User: The target is a bacterial RNase H type-1 domain-containing protein, with this sequence: MHEVSIFIESTWRGPARRDGVAMWLVECKRGDRLDTRQGFVHVKEGTETQGNLMAMINAFYILKKPCRALVFTKCSHILISMQQEWPKEWQESGWINAKGKPVKNAELWKMLIEKGKGHTYTLKDDHHEYENVMQSELRKELESWKNTEK

The starting design is a 92-residue minibinder: DSFFFKLAFRLRSASPEEREELLEEFISEYNKYAKENKEPPLSREIQEDFKKAVLKESKSGDAFELVNLLEFFLQLAKNAEKGGGFSDFDFN

Here is the predicted structure of the unmutated complex.
């Protein structure tokens, strides 16, 4: 089983809906070789949770074989939801939350769970070596995207 | 943009049968456009995930969330072309 690291960063600050960008970076070390892949997700008037879920889904889509993954994210809602095993409860309830309402972002959560099934992964909120460069790239990407939105 | 909002409104107002037809039409037109512009077509995996998620979301009546989902799937297809692509990223 291949060991990989997945780093998720985004532009959202605070809870308000806004135009934002999330970035995913997948790293695999093979002896002295380092292989990485990366990409961006643009979300108009979205939330931090939406952008981070989309970036995580995207990263899992590129994994062609079972991996053991260490996933770095600062999105507390995703971290707490996974720690409390709420997705399991949602699957059992038919995607209805404890208040009897449809789970927010249910389709994205379903996709994340489905694409993660073939892998073993752990979420972490620790600092990582790519934080500064990824935030710099996110800032440039958001600016570039805004300039092409005439 | 206006194209995705128009598609979202058509999907929301359509019957279940019409929704399936609209999605198949969209996928066909996108794949034709991608071929003509040397961009990757939607993979079978993405097409199936797209239809499943969009049909469910179109029932919600929230056009803005539906547009975001449509745009997300296009971004998945584009990421598949460059090192972010599902067929090119093989860890063996």

Where does it sit?

Advisor: Binder helix 4 lies across the target's strand residues Val41 and His42 and a hydrophobic helical surface including Met54, Ile57, Tyr61 and Met111. Helix 3 sits alongside, near target Tyr61 and Lys115, and the binder's C-terminal tail reaches target Arg37. All structures and outcomes here are model predictions, so experiments could show something different.

User: Take K51I/E57L/F91P. Binder Glu57 grazes target Glu107, while Lys51 and Phe91 have no stable contacts. Is this predicted to improve binding, or is it a liability?

Advisor: It's a predicted liability, so the start remains the baseline. Leu57 rests against target Glu107 and Pro91 against His2, but the binder shifts, and its Glu65 loses a salt bridge to target Arg17 and a hydrogen bond to Gln50. Those losses may outweigh the gains, though no single mutation can be blamed.

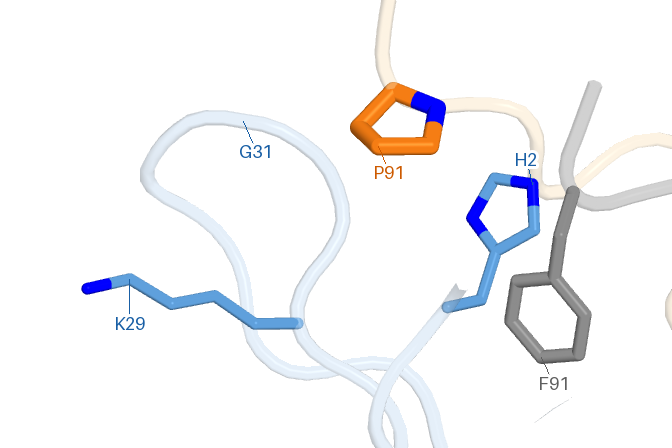
F91P near target His2, Lys29 and Gly31, with the old binder overlaid on the new pose, the old side chain gray, the new one orange and target residues blue. Throughout, dashed lines are the polar contacts of just the one model drawn; a bond that most other predictions lack is treated as absent in the text.

User: In F64W/F73Y, binder Phe64 starts against target Lys44 and Glu45, and Phe73 against Met111. Does this impair modelled binding?

Advisor: Yes, severely, and the variant is dropped. It has no reliable pose, so there are no new contacts to read. Tryptophan adds bulk and tyrosine puts a hydroxyl near a greasy methionine; either might be hard to accommodate.

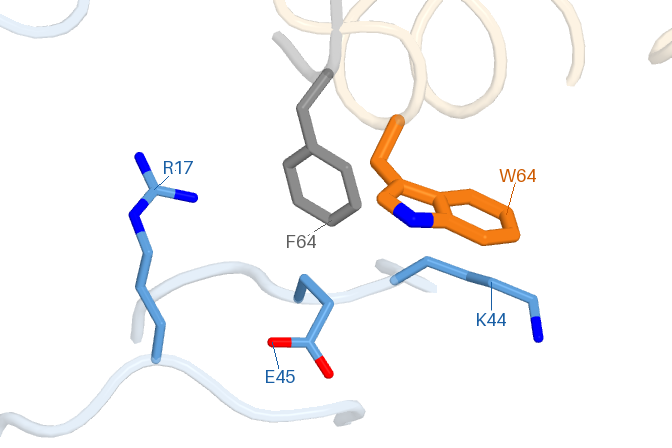
F64W with target Arg17, Lys44 and Glu45.

User: What about A80I/G83N in helix 4? Binder Ala80 has no lasting contact, and Gly83's backbone hydrogen-bonds to target Arg37. Does it weaken predicted binding?

Advisor: No, it strengthens it, and this becomes the baseline. Ile80 reaches target Tyr61 and Ile62. Asn83 keeps the backbone bond, lies against Arg37 and adds a hydrogen bond to the target's Gln38 backbone. Both small residues apparently left usable space, one beside hydrophobic side chains and one beside a polar backbone, but their contributions can't be separated.

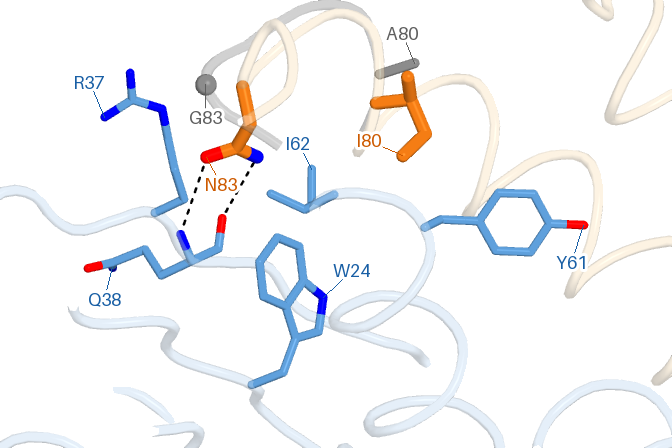
G83N and A80I with target Trp24, Arg37, Gln38, Tyr61 and Ile62.

User: P16D/K32A/D90F/F91P changes two helix 2 residues that don't engage the target, plus the tail. There, Asp90's backbone bonds to target Arg30, and Phe91 now touches His2 and Cys28. Is it a predicted improvement or a liability?

Advisor: An improvement in the model, and all four mutations carry forward. Phe90 settles against target His2, Val4, Leu63 and Cys67, a largely hydrophobic patch better suited to a ring than to a carboxylate. Pro91 makes a backbone hydrogen bond to target Lys65, while Asp16 and Ala32 stay clear. The tail is the likely source of the gain, although F91P also appeared in a losing variant, so its value may depend on its neighbors.

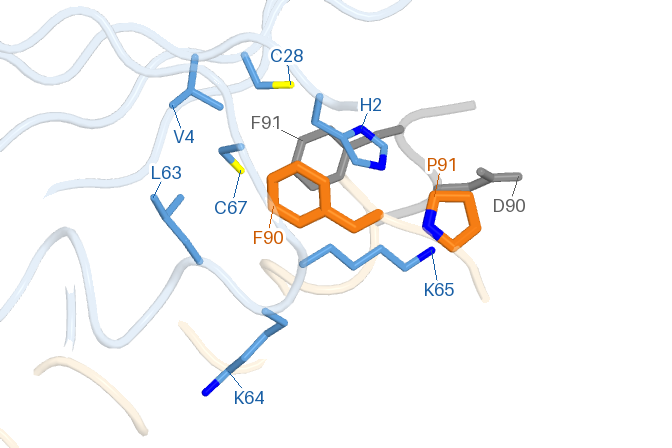
D90F and F91P with target His2, Val4, Cys28, Leu63, Lys64, Lys65 and Cys67.

User: Consider F72L/P91A. Binder Phe72 nestles among target Met54, Ile57, Leu108 and Met111, and Pro91 has that bond to Lys65. Is binding expected to be impaired?

Advisor: Yes, the predicted loss is large, and the baseline stays. Leu72 retains only target Met54, and Ala91 just brushes Lys65. Leucine is hydrophobic but seems too small to span the surface the ring covers. The more flexible tail may also cost something.

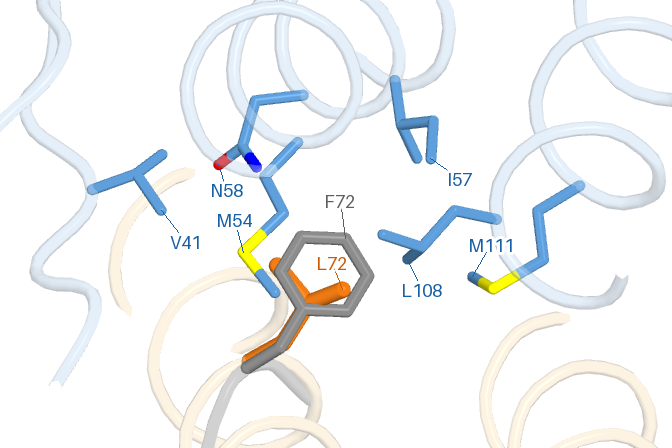
F72L with target Val41, Met54, Ile57, Asn58, Leu108 and Met111.

User: Q75P/I80P replaces binder Gln75, which lies on target Val41 and His42 and bonds to the His42 backbone, and Ile80, on Tyr61 and Ile62. Does modelled binding weaken?

Advisor: Yes, drastically, so neither is kept. The model can't place this variant with confidence. Proline lacks the backbone NH that a helix needs, so two of them probably distort helix 4, besides removing the original side chains.

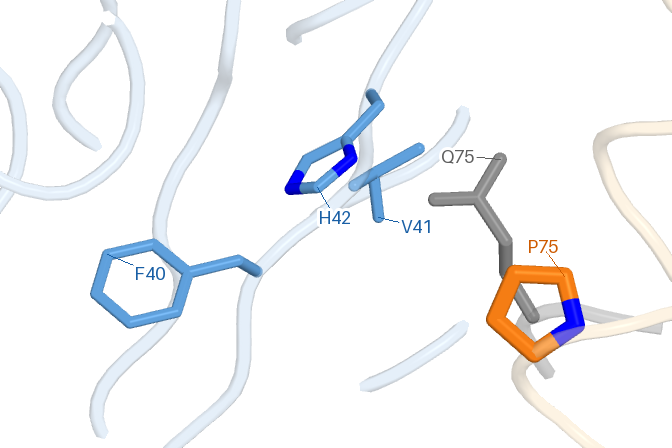
Q75P overlaid on the earlier design's pose, with target Phe40, Val41 and His42.

User: N83Q/D88E lengthens two binder side chains. Asn83 contacts target Arg37 and the Gln38 backbone, and Asp88's backbone bonds to Arg30. Does the prediction make this a gain or a liability?

Advisor: Neither; it's about neutral, and the baseline is unchanged. Gln83 touches target Arg37 and Ile62 but gives up the Gln38 bond. Glu88 has no persistent contact, while binder Pro91 picks up target Arg30. Added packing may roughly offset the lost hydrogen bonds.

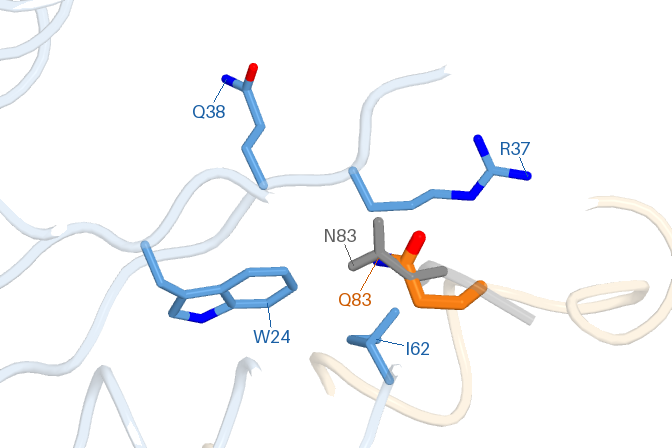
N83Q with target Trp24, Arg37, Gln38 and Ile62.

User: In L69V/L76V/F90R, binder Leu69 skims target Leu108, Leu76 rests on Asn58 and Tyr61, and Phe90 covers the patch around Val4. Does it impair predicted binding?

Advisor: Yes, heavily, and it is set aside. Val69 loses contact, Val76 hardly reaches target Asn58, and Arg90 leaves the patch and only grazes Lys64 and Lys65, which share its charge. Binder Phe72 also loses target Leu108 and Met111. Hydrophobic packing seems to suffer in both helix and tail.

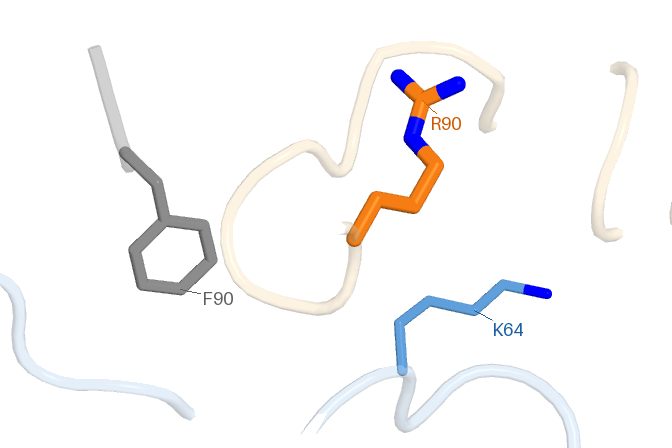
F90R near target Lys64, with the old binder overlaid on the new pose.

User: And E81A/F89S? Binder Glu81 has no steady partner, while Phe89 lies against target Cys28, Asp35, Thr36 and Arg37. Is binding predicted to weaken?

Advisor: No, it's predicted to strengthen, giving a new baseline. Ala81 makes no contact, Ser89 only brushes target Lys65, and binder Phe90 loses target Leu63 and Cys67. The contacts don't explain this gain.

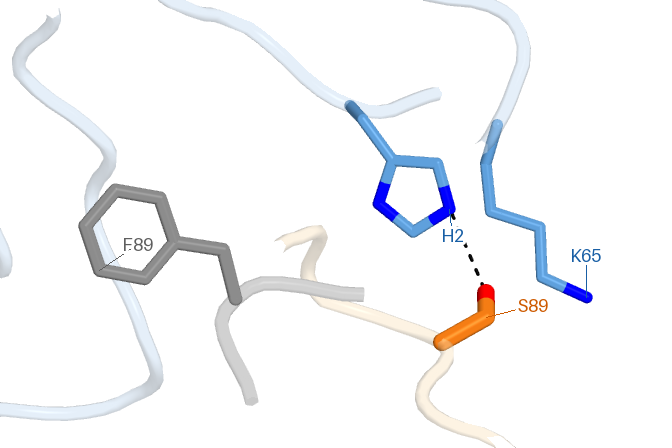
F89S near target His2 and Lys65, with the old binder overlaid on the new pose.

User: With A53G/L76V, binder Ala53 in helix 3 lightly touches target Glu107 and Met111, and Leu76 sits on Asn58 and Tyr61. Does the model show an improvement or a liability?

Advisor: A liability, so both original residues stay. Gly53 grazes only target Glu107, and Val76 keeps only Tyr61. Binder Phe72 gains target Val41 but loses Leu108 and Met111, the same loss as in the earlier L76V variant. Leucine's reach may help seat helix 4, though L76V never appears alone, and glycine could also loosen helix 3.

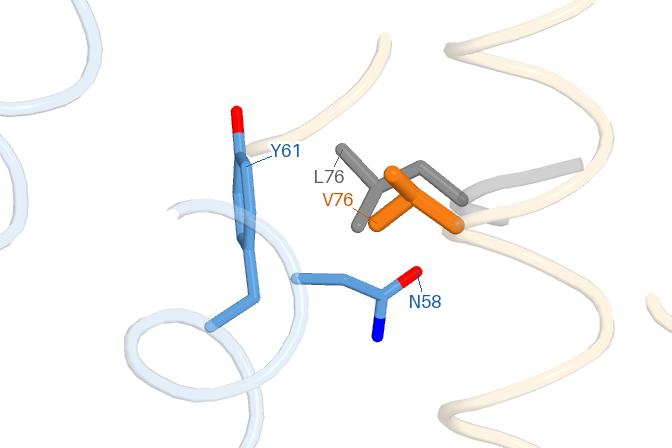
L76V with target Asn58 and Tyr61.

User: K56A/F86M alters binder Lys56, against target Glu107, and Phe86, against Val26, Cys28, Arg37 and Ile62. Does it impair computed binding?

Advisor: No, computed binding improves, and both mutations join the baseline. Ala56 still touches target Glu107, whereas Met86 has no stable contact. Binder Ala53 now packs against target Met111, Ser87 hydrogen-bonds to Asp35, and Asp88's backbone bonds to Arg30. The benefit may be indirect, with helix 3 and the tail settling differently.

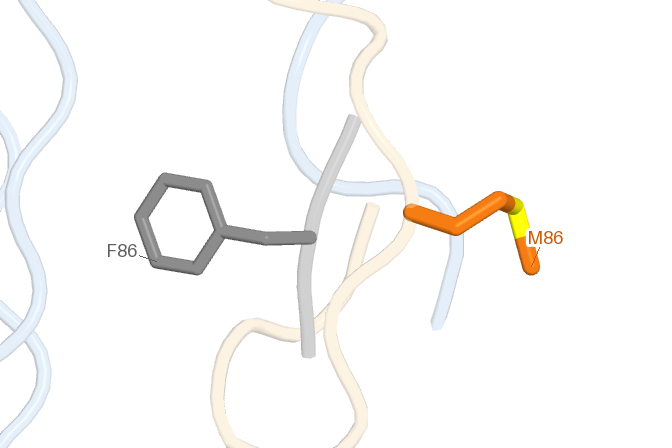
F86M with the old binder overlaid on the new pose, and no target residue near enough to draw.

User: Now N79Y/P91D. Binder Asn79 touches target Trp24 and hydrogen-bonds to Asn58 and the Phe40 backbone. Pro91 contacts target His2, Cys28, Lys65 and Cys67, with a backbone bond to Lys64. Does predicted binding weaken?

Advisor: Yes, it does, and the baseline holds. Tyr79 touches target Trp24 and Ile62 and bonds to the Gln38 backbone, but both original hydrogen bonds go. Asp91 trades proline's contacts for a salt bridge to target Lys65. Binder Gln75 also loses target Val41, and Ile80 loses Ile62, suggesting that the bulky ring displaces its neighbors.

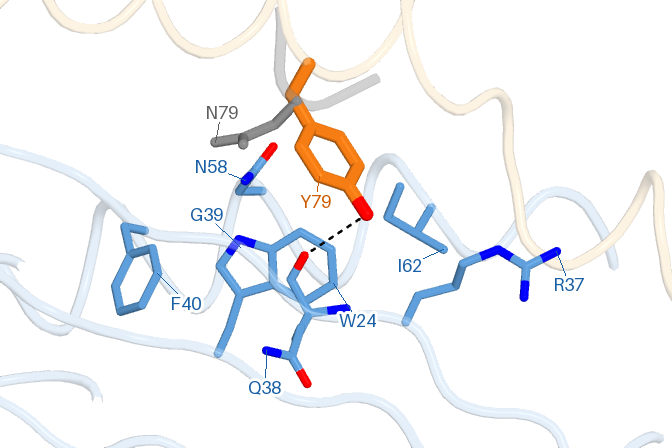
N79Y with target Trp24, Arg37, Gln38, Gly39, Phe40, Asn58 and Ile62.

User: In F50L/L55A/F64Q, binder Phe50 and Leu55 have no regular target contact, and Phe64 lies on target Lys44 and Glu45. Is it expected to help binding or hurt it?

Advisor: It helps in the prediction and becomes the baseline. Leu50 and Ala55 remain off the interface, Gln64 touches only target Glu45, and binder Phe72 loses target Leu108. A polar side chain may suit this charged loop better than a ring, which would fit the F64W variant too, but the contacts offer no clear explanation.

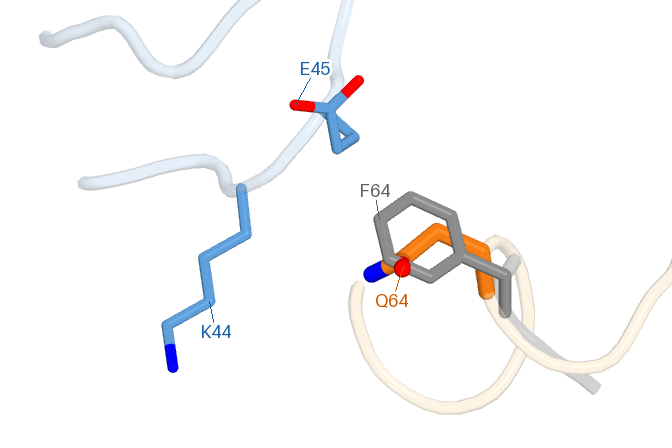
F64Q with target Lys44 and Glu45.

User: Take F72N/N83D. Binder Phe72 contacts target Met54, Ile57 and Met111, and Asn83 touches Arg37 and Ile62 and hydrogen-bonds to Arg37 and Gln38. Is modelled binding impaired?

Advisor: Yes, greatly, so it isn't adopted. Asn72 keeps only target Met54. Asp83 forms a salt bridge with target Arg37 but loses both hydrogen bonds, and unlike an amide its side chain can't donate to a backbone carbonyl. The parallel with F72L points to the missing ring as a likely major cost.

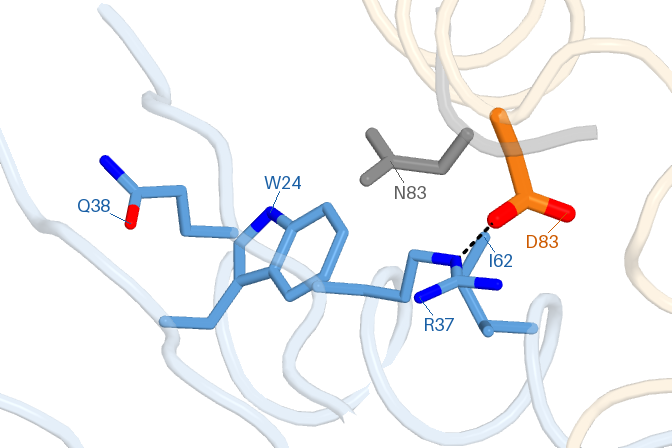
N83D with target Trp24, Arg37, Gln38 and Ile62.

User: What of D1Y/D49Q/N79R? Binder Asp1 has no steady contact, Asp49 hydrogen-bonds to target Tyr61 and pairs with Lys115, and Asn79 touches Trp24 and bonds to Phe40 and Asn58. Does it weaken predicted binding?

Advisor: Yes, by a wide margin, and the baseline stands. Tyr1 stays unengaged, Gln49 swaps both interactions for a hydrogen bond to target Glu114, and Arg79 keeps only Trp24. Binder Glu45 loses its salt bridge to target Lys64, and Gln75 and Ile80 lose the same contacts as with N79Y. Lost charge pairing and crowding at 79 probably both contribute.

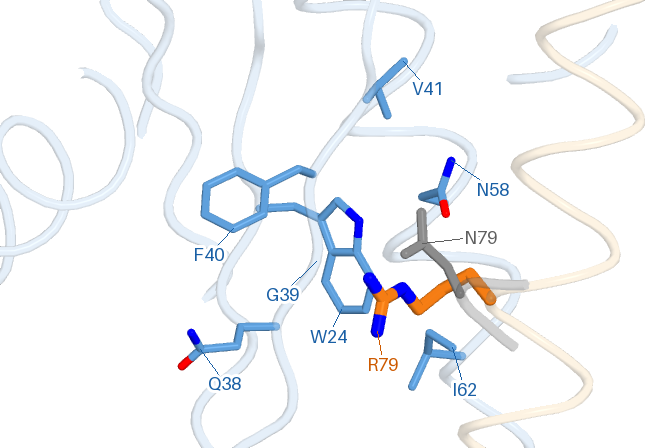
N79R with target Trp24, Gln38, Gly39, Phe40, Val41, Asn58 and Ile62.

User: Which design is best overall?

Advisor: The baseline reached with F50L/L55A/F64Q, which also carries A80I/G83N, P16D/K32A/D90F/F91P, E81A/F89S and K56A/F86M. It is predicted to bind far better than the start, with a confidently modelled interface.

Its sequence is: DSFFFKLAFRLRSASDEEREELLEEFISEYNAYAKENKEPPLSREIQEDLKKAVAAESKSGDAQELVNLLEFFLQLAKNIAKNGGMSDSFPN

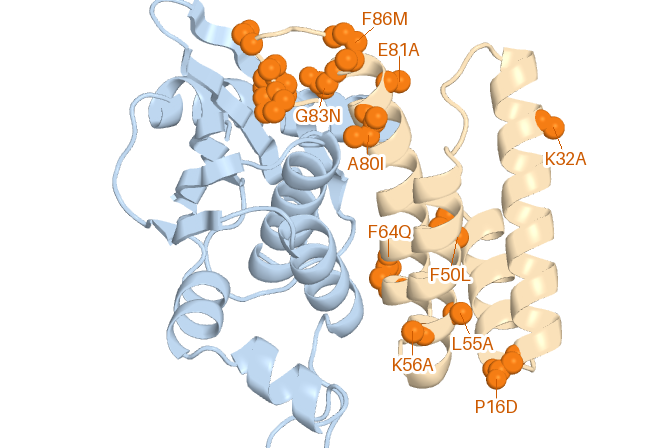
The whole final complex, with the target pale blue, the binder pale orange and side chains that differ from the start as orange spheres.

User: So what does this target want from a binder?

Advisor: The predictions favor an intact helix 4 with well-fitted hydrophobic residues: Phe72 on target Met54, Ile57 and Met111, Phe73 on Met111, Leu76 on Asn58 and Tyr61, and Ile80 on Tyr61 and Ile62. Beside these they favor amides, with binder Gln75, Asn79 and Asn83 bonding to the target backbone at His42, Phe40 and Gln38. Acidic binder residues complement the target's basic ones: Glu45 with Lys64 and Lys115, Asp49 with Lys115, and Glu65 with Arg17.

In the tail, they favor Phe90, which ends up near target Val26, Cys28, Ile62 and Leu63, and Pro91 beside His2, Val4 and Cys67. Binder positions 64, 86 and 89 don't appear to need rings.

Since every variant combines mutations, these lessons are inferences. The predictions argue against prolines inside helix 4, smaller side chains at 72 or 76, bulk at 79, added size at 64 and 73 together, neutralizing Asp49, and charges in place of Phe90 or Pro91.